Antibody variants against a DUF3562 domain-containing protein

The site on this DUF3562 domain-containing protein from Microbacteriaceae posed a problem of mixed chemistry. Its helices and loops set hydrophobic side chains among lysines, an arginine and several aspartates, so an antibody had to cover greasy surface while leaving the nearby charges either paired or in water.

Target sequence: MATDVDYDQIIRDSTEQLRTKYPDRPEAELRAVVEEELATLRDATVQDYLSVLTVRAAKKRIKVERRAD

Starting antibody Fv, heavy and light variable domains: VH: EVQLLESGGGLVQPGGSLRLSCAASGFTFSSYAMSWVRQAPGKGLEWVSSIVDDDDSTYYADSVKGRFTISRDNSKNTLYLQMNSLRAEDTAVYYCARNQNIDNLGELDDLVWGQGTTVTVSS VL: QAVLTQPASLSASPGASASLTCTLRSGISVRYYSIYWYQQKPGSPPQYLLRYNPNLPKQQGSGVPSRFSGSKDASANAGILLISGLQSEDEADYYCMINYHFSQVFGGGTKLTVL

Modelled complex:
Amino acid sequence: MATDVDYDQIIRDSTEQLRTKYPDRPEAELRAVVEEELATLRDATVQDYLSVLTVRAAKKRIKVERRAD
Amino acid sequence: EVQLLESGGGLVQPGGSLRLSCAASGFTFSSYAMSWVRQAPGKGLEWVSSIVDDDDSTYYADSVKGRFTISRDNSKNTLYLQMNSLRAEDTAVYYCARNQNIDNLGELDDLVWGQGTTVTVSS
Amino acid sequence: QAVLTQPASLSASPGASASLTCTLRSGISVRYYSIYWYQQKPGSPPQYLLRYNPNLPKQQGSGVPSRFSGSKDASANAGILLISGLQSEDEADYYCMINYHFSQVFGGGTKLTVL
Repeated sequence: MATDVDYDQIIRDSTEQLRTKYPDRPEAELRAVVEEELATLRDATVQDYLSVLTVRAAKKRIKVERRAD
Repeated sequence: EVQLLESGGGLVQPGGSLRLSCAASGFTFSSYAMSWVRQAPGKGLEWVSSIVDDDDSTYYADSVKGRFTISRDNSKNTLYLQMNSLRAEDTAVYYCARNQNIDNLGELDDLVWGQGTTVTVSS
Repeated sequence: QAVLTQPASLSASPGASASLTCTLRSGISVRYYSIYWYQQKPGSPPQYLLRYNPNLPKQQGSGVPSRFSGSKDASANAGILLISGLQSEDEADYYCMINYHFSQVFGGGTKLTVL
């Protein structure tokens, strides 16, 4: 487990990226999706590229949610 | 075995356009994030753009944002860079680069660069 | 302020060691980033050397000799590429890179001369 990762910075930056892409969704909802997807990625053996991977996973989940709406 | 081959470079006037291609082989193209990195004559390396998958996961350096578009066609194993409104400062060798495996997060593969294609923007 | 700063040049003797630094801008802590290193010889594309992150398995590019190694100096806020047992073929430009937010950021490069 990597302990030298700034998870708070990743959450902030990823949420801001999503706010730009999904301006019609509340920031709190976007942050929650980011936190949940980052939590899944924290258990991986590879910790590089975490911001990019977190945003990718969050976007895929949001696309599925929009189709269900 | 893993190979990246860039093409589409050439001489173009300021304000012109070019489309660069990068043919990939020896790996599962769709599983990897890809980048363009450039090097102006006598200068260092400058990241230009990255694509994580083939739709909304694209990122650009401020110097090219709004003028360049990165894209990929996974069925053709090809990465593209559409360059519009070219300026003299865009003159460089452009390298295609394979980045992170995005489908297997536990795997770190060699980072691979192509041989480059030269873009010259001159009157 | 540049995100990554490298000295423009460094000279060292054959058989000695060279320590190449890659310093992150104030406010960006080296502890949070893997440091990637590339070698470039004249007329050639850059070649991946290694990535250093103390929390991950060490990764060396294919064919890169073990005399190339990475580390971090937290007090200097820097990544370090150590080349031991210098050979004339190590004369090249060396670049560091980090994945910073959603960008890849390169240092300005260090020209290593082996005298």

The structures and outcomes here are all predictions from computation, untested at the bench. Residues are numbered sequentially along each chain, without an antibody numbering scheme. Each variant was made from, and compared with, the working design, meaning the best one up to that point.

1. Y to F at light position 32 left the score about level. The tyrosine, in CDR-L1, had no steady partner, whereas phenylalanine lay against target D4, V5 and D6. Light R31 and N55 gained hydrogen bonds to the same N-terminal stretch, but heavy I102 left target L53 and light N99 left target Y49. The gains and losses may have cancelled, and tyrosine stayed.

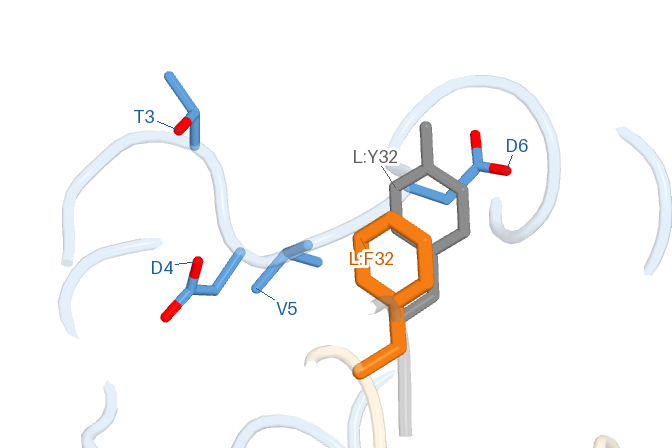
Light Y32F beside target T3, D4, V5 and D6, with the old side chain gray, the new one orange and target residues blue. The close-ups each come from a single predicted structure, whose polar contacts are dashed; a bond that most other predictions lack is treated as absent in the text.

2. L to I at heavy position 108 was expected neither to help nor to hurt. Neither isomer made lasting contact with the target from this CDR-H3 position, so moving the branch point probably mattered little. Leucine was retained.

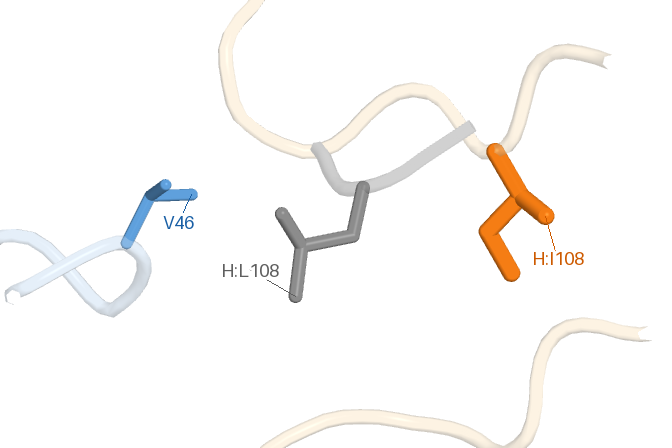
Heavy L108I with target V46.

3. With Y to S at light position 32, the design scored much as before. Serine made a hydrogen bond to the backbone of target D4, which tyrosine had not. Among other changes, heavy D53 gained a salt bridge to target K60, while heavy D56 lost its bridge to target K21. Position 32 seemed to tolerate small and aromatic residues alike, and the mutation was not kept.

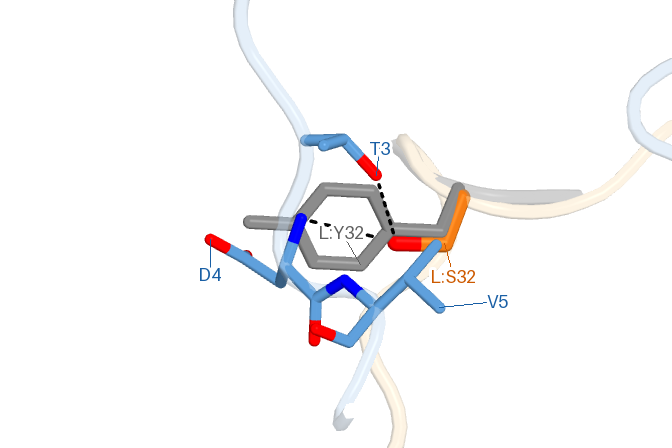
Light Y32S with target T3, D4 and V5, the old binder superimposed on the new pose.

4. L to D at light position 56 was superior by the score. Leucine, in CDR-L2, had rested against target V46, and aspartate had no steady contact at all. Elsewhere, heavy D53 gained a salt bridge to target K60 and heavy S57 lost its hydrogen bond to target K59. The local contacts do not explain the gain, though the antibody may have settled differently against the basic helix. This variant became the working design.

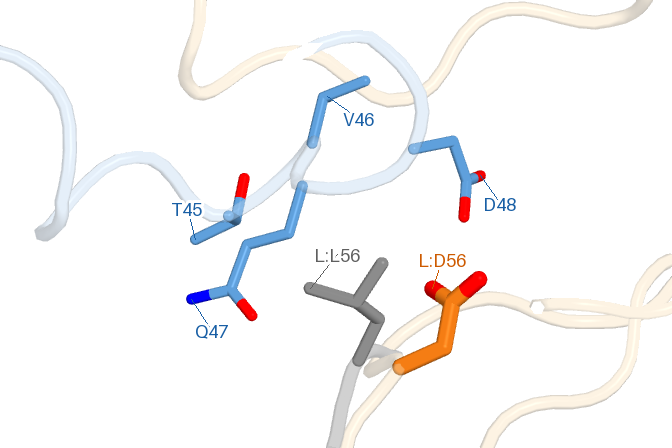
Light L56D with target T45, V46, Q47 and D48.

5. I to P at heavy position 102 was expected to hurt. Isoleucine had reached from CDR-H3 to target L53 and R56, and proline met only R56. The pose shifted, heavy A33 and Q100 came away from target Y49, and heavy D53 lost target K60. Proline restricts the backbone and lacks an amide hydrogen, so it plausibly altered how the whole loop sat. Isoleucine stayed.

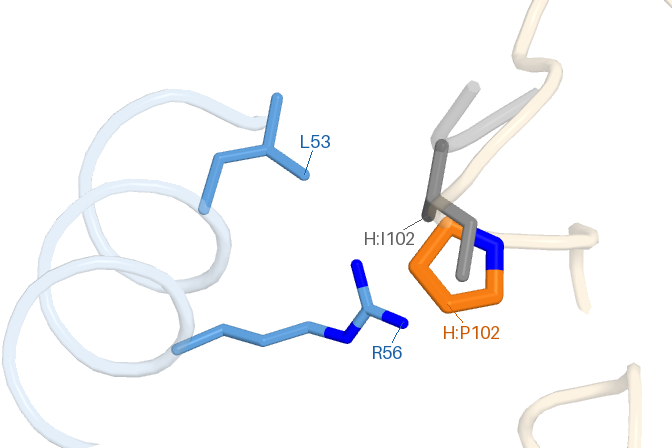
Heavy I102P with target L53 and R56.

6. A to L at heavy position 33 was expected to help. Both residues touched target Y49 from CDR-H1, but the longer leucine probably covered the ring more fully. Heavy Y59 also came against target V52, and heavy L105 formed a main-chain hydrogen bond with target T45, although the salt bridge from heavy D56 to target K21 was lost. The mutation was carried forward alongside light D56.

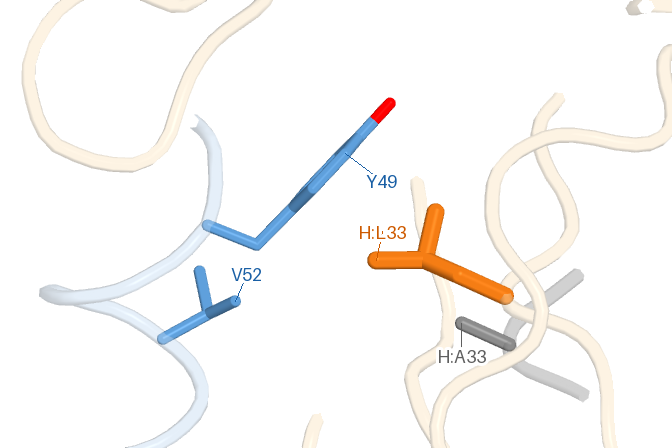
Heavy A33L with target Y49 and V52.

7. N to F at light position 99 made no real difference to the score. Asparagine in CDR-L3 already lay against target Y49, and phenylalanine did the same without finding another partner. A larger hydrophobic group apparently added little here, and asparagine remained.

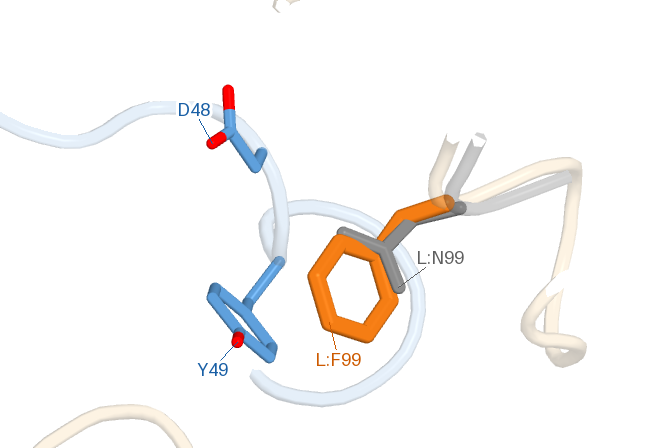
Light N99F with target D48 and Y49.

8. V to I at heavy position 52 scored on a par with the working design. Valine in CDR-H2 touched target V52, while isoleucine also reached target R56, and heavy D56 regained its bridge to target K21. There seemed to be room for the extra carbon but little reward, so valine was kept.

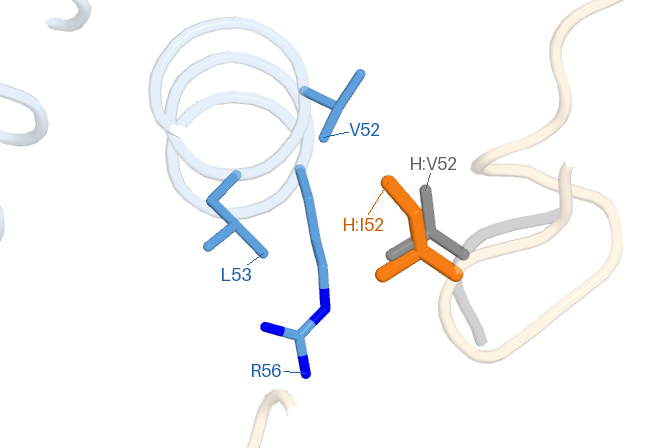
Heavy V52I with target V52, L53 and R56.

9. N to D at light position 55 was predicted to be neutral. Asparagine in CDR-L2 had leaned on target M1, whereas aspartate only grazed target A2 and T3. The bridge from heavy D56 to target K21 reappeared here too. Similar size and polarity may have made the residues interchangeable, and the working design was unchanged.

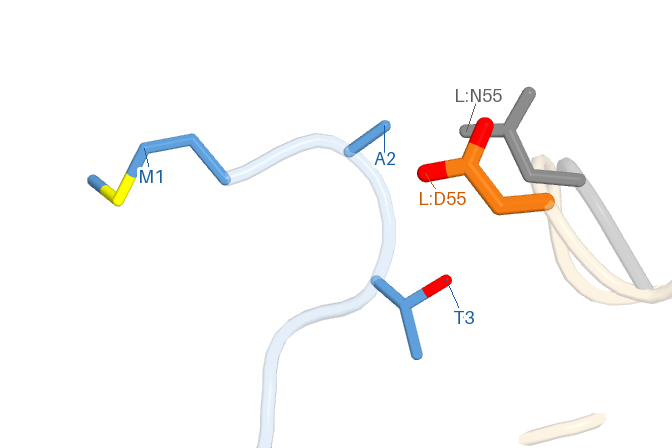
Light N55D with target M1, A2 and T3.

10. D to Q at heavy position 56 came out inferior by the score. The backbone hydrogen bond from this CDR-H2 residue to target K59 survived, but the aspartate's salt bridge to target K63 did not. A neutral amide cannot balance a lysine's charge, which was the likely cost. Aspartate stayed.

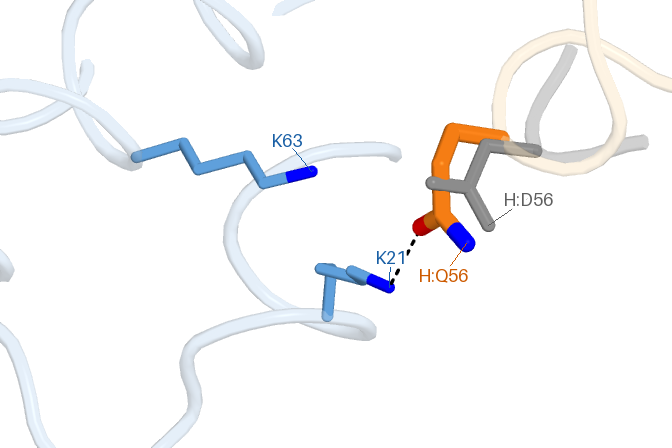
Heavy D56Q with target K21 and K63.

11. After F to L at light position 102, the score was essentially unchanged. The CDR-L3 phenylalanine had spanned target D13, Q17, S51, V52 and V55, and leucine held only Q17, S51 and V52. New contacts elsewhere, including light R31 with target D4 and light N53 with target T3, may have offset the smaller footprint. Phenylalanine was retained.

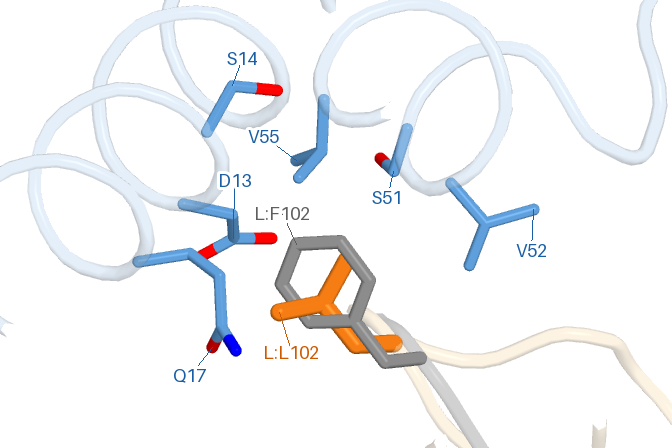
Light F102L with target D13, S14, Q17, S51, V52 and V55.

12. N to L at light position 53 was expected to hurt. The CDR-L2 asparagine had only brushed target T3, and leucine had no steady partner. Despite some gains elsewhere, light R51 lost its salt bridge to target D48, and heavy L105 lost its main-chain hydrogen bond with target T45. The asparagine may therefore have mattered indirectly, by supporting the arrangement around that target loop. It stayed in place.

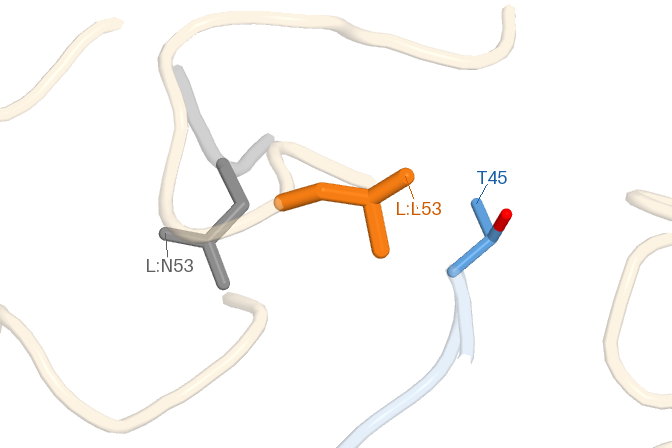
Light N53L with target T45, the old binder superimposed on the new pose.

13. L to F at heavy position 108 gave a variant superior by the score. In the current working design leucine touched target V46, and phenylalanine covered both T45 and V46. Heavy L105 also settled against target V46, although light D56 came close to the like charge of target D48. The broad ring probably covered this loop better than a branched aliphatic chain, consistent with isoleucine's lack of effect in an earlier background. The mutation joined the working design.

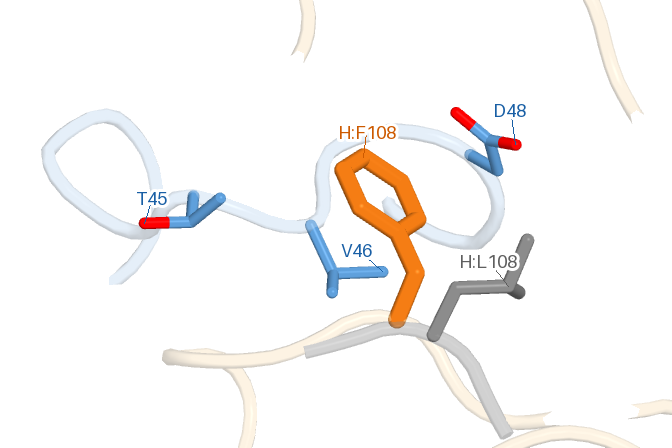
Heavy L108F with target T45, V46 and D48.

14. D to G at heavy position 53 was inferior by the score. The CDR-H2 aspartate had lain against target R56 and formed salt bridges with target R56 and K60. Glycine kept none of this, and losing the charge pairing is the simplest explanation. The mutation was dropped.

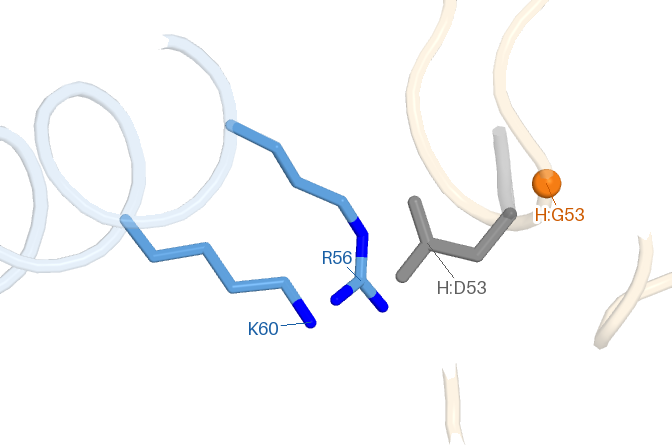
Heavy D53G with target R56 and K60.

15. N to L at light position 55 was expected to hurt badly. Asparagine had skimmed target M1 and A2, and leucine sat against A2. Light P57 lost contact with target T45, while light D56 moved away from target D48. These changes hardly explain so large a drop. Since aspartate had been tolerated, the position may need a small polar residue, perhaps for solvation or loop shape. Asparagine was kept.

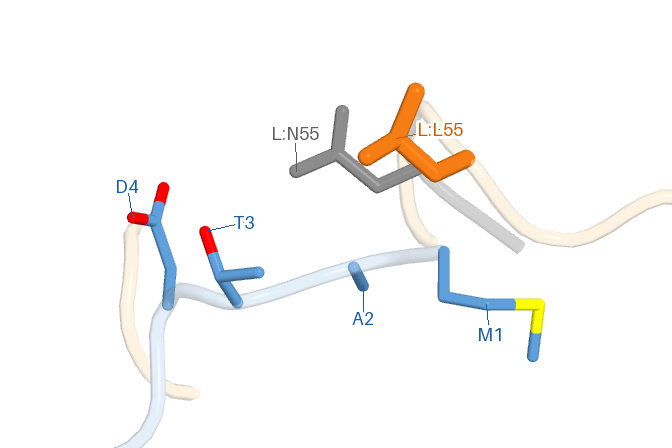
Light N55L with target M1, A2, T3 and D4.

The best design overall was variant 13, which combined L to D at light position 56, A to L at heavy position 33 and L to F at heavy position 108. It was far superior to the start by the score, and its interface was predicted with confidence.

Final design: VH: EVQLLESGGGLVQPGGSLRLSCAASGFTFSSYLMSWVRQAPGKGLEWVSSIVDDDDSTYYADSVKGRFTISRDNSKNTLYLQMNSLRAEDTAVYYCARNQNIDNLGEFDDLVWGQGTTVTVSS VL: QAVLTQPASLSASPGASASLTCTLRSGISVRYYSIYWYQQKPGSPPQYLLRYNPNDPKQQGSGVPSRFSGSKDASANAGILLISGLQSEDEADYYCMINYHFSQVFGGGTKLTVL

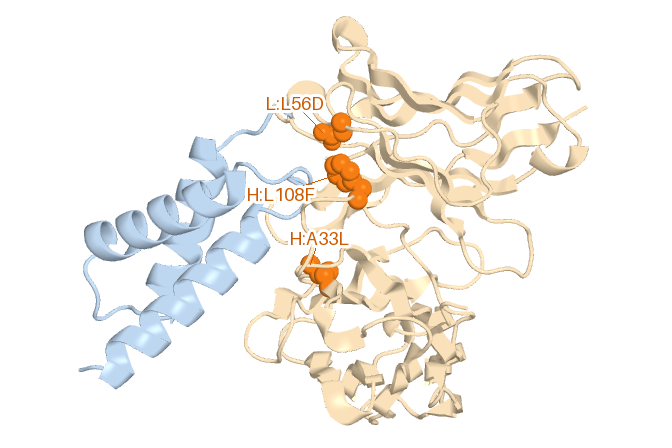
The whole final complex, with the target pale blue, the binder pale orange and the side chains that differ from the start as orange spheres.

Against this target, the predictions favored acidic residues at heavy 53 and 56, facing target R56, K60 and the neighbouring lysines. They also favored hydrophobic cover from the heavy chain: leucine at 33 against target Y49, phenylalanine at 108 over target T45 and V46, isoleucine at 102 against target L53 and R56, and valine or isoleucine at 52 against target V52. In the final model, heavy L105 gripped the target loop around T45, and light S34, Y36 and R51 gave target D48 polar partners, though none of these was varied.

On the light chain, the predictions preferred small polar residues in CDR-L2: asparagine at 53, asparagine or aspartate at 55, and aspartate at 56. Light 102 accepted phenylalanine or leucine, and light 32 and 99 were indifferent to the mutations tried, so added contact alone did not signal improvement. They argued against removing the CDR-H2 charges at heavy 53 or 56, against proline at heavy 102, and against leucine at light 53, 56 and especially 55.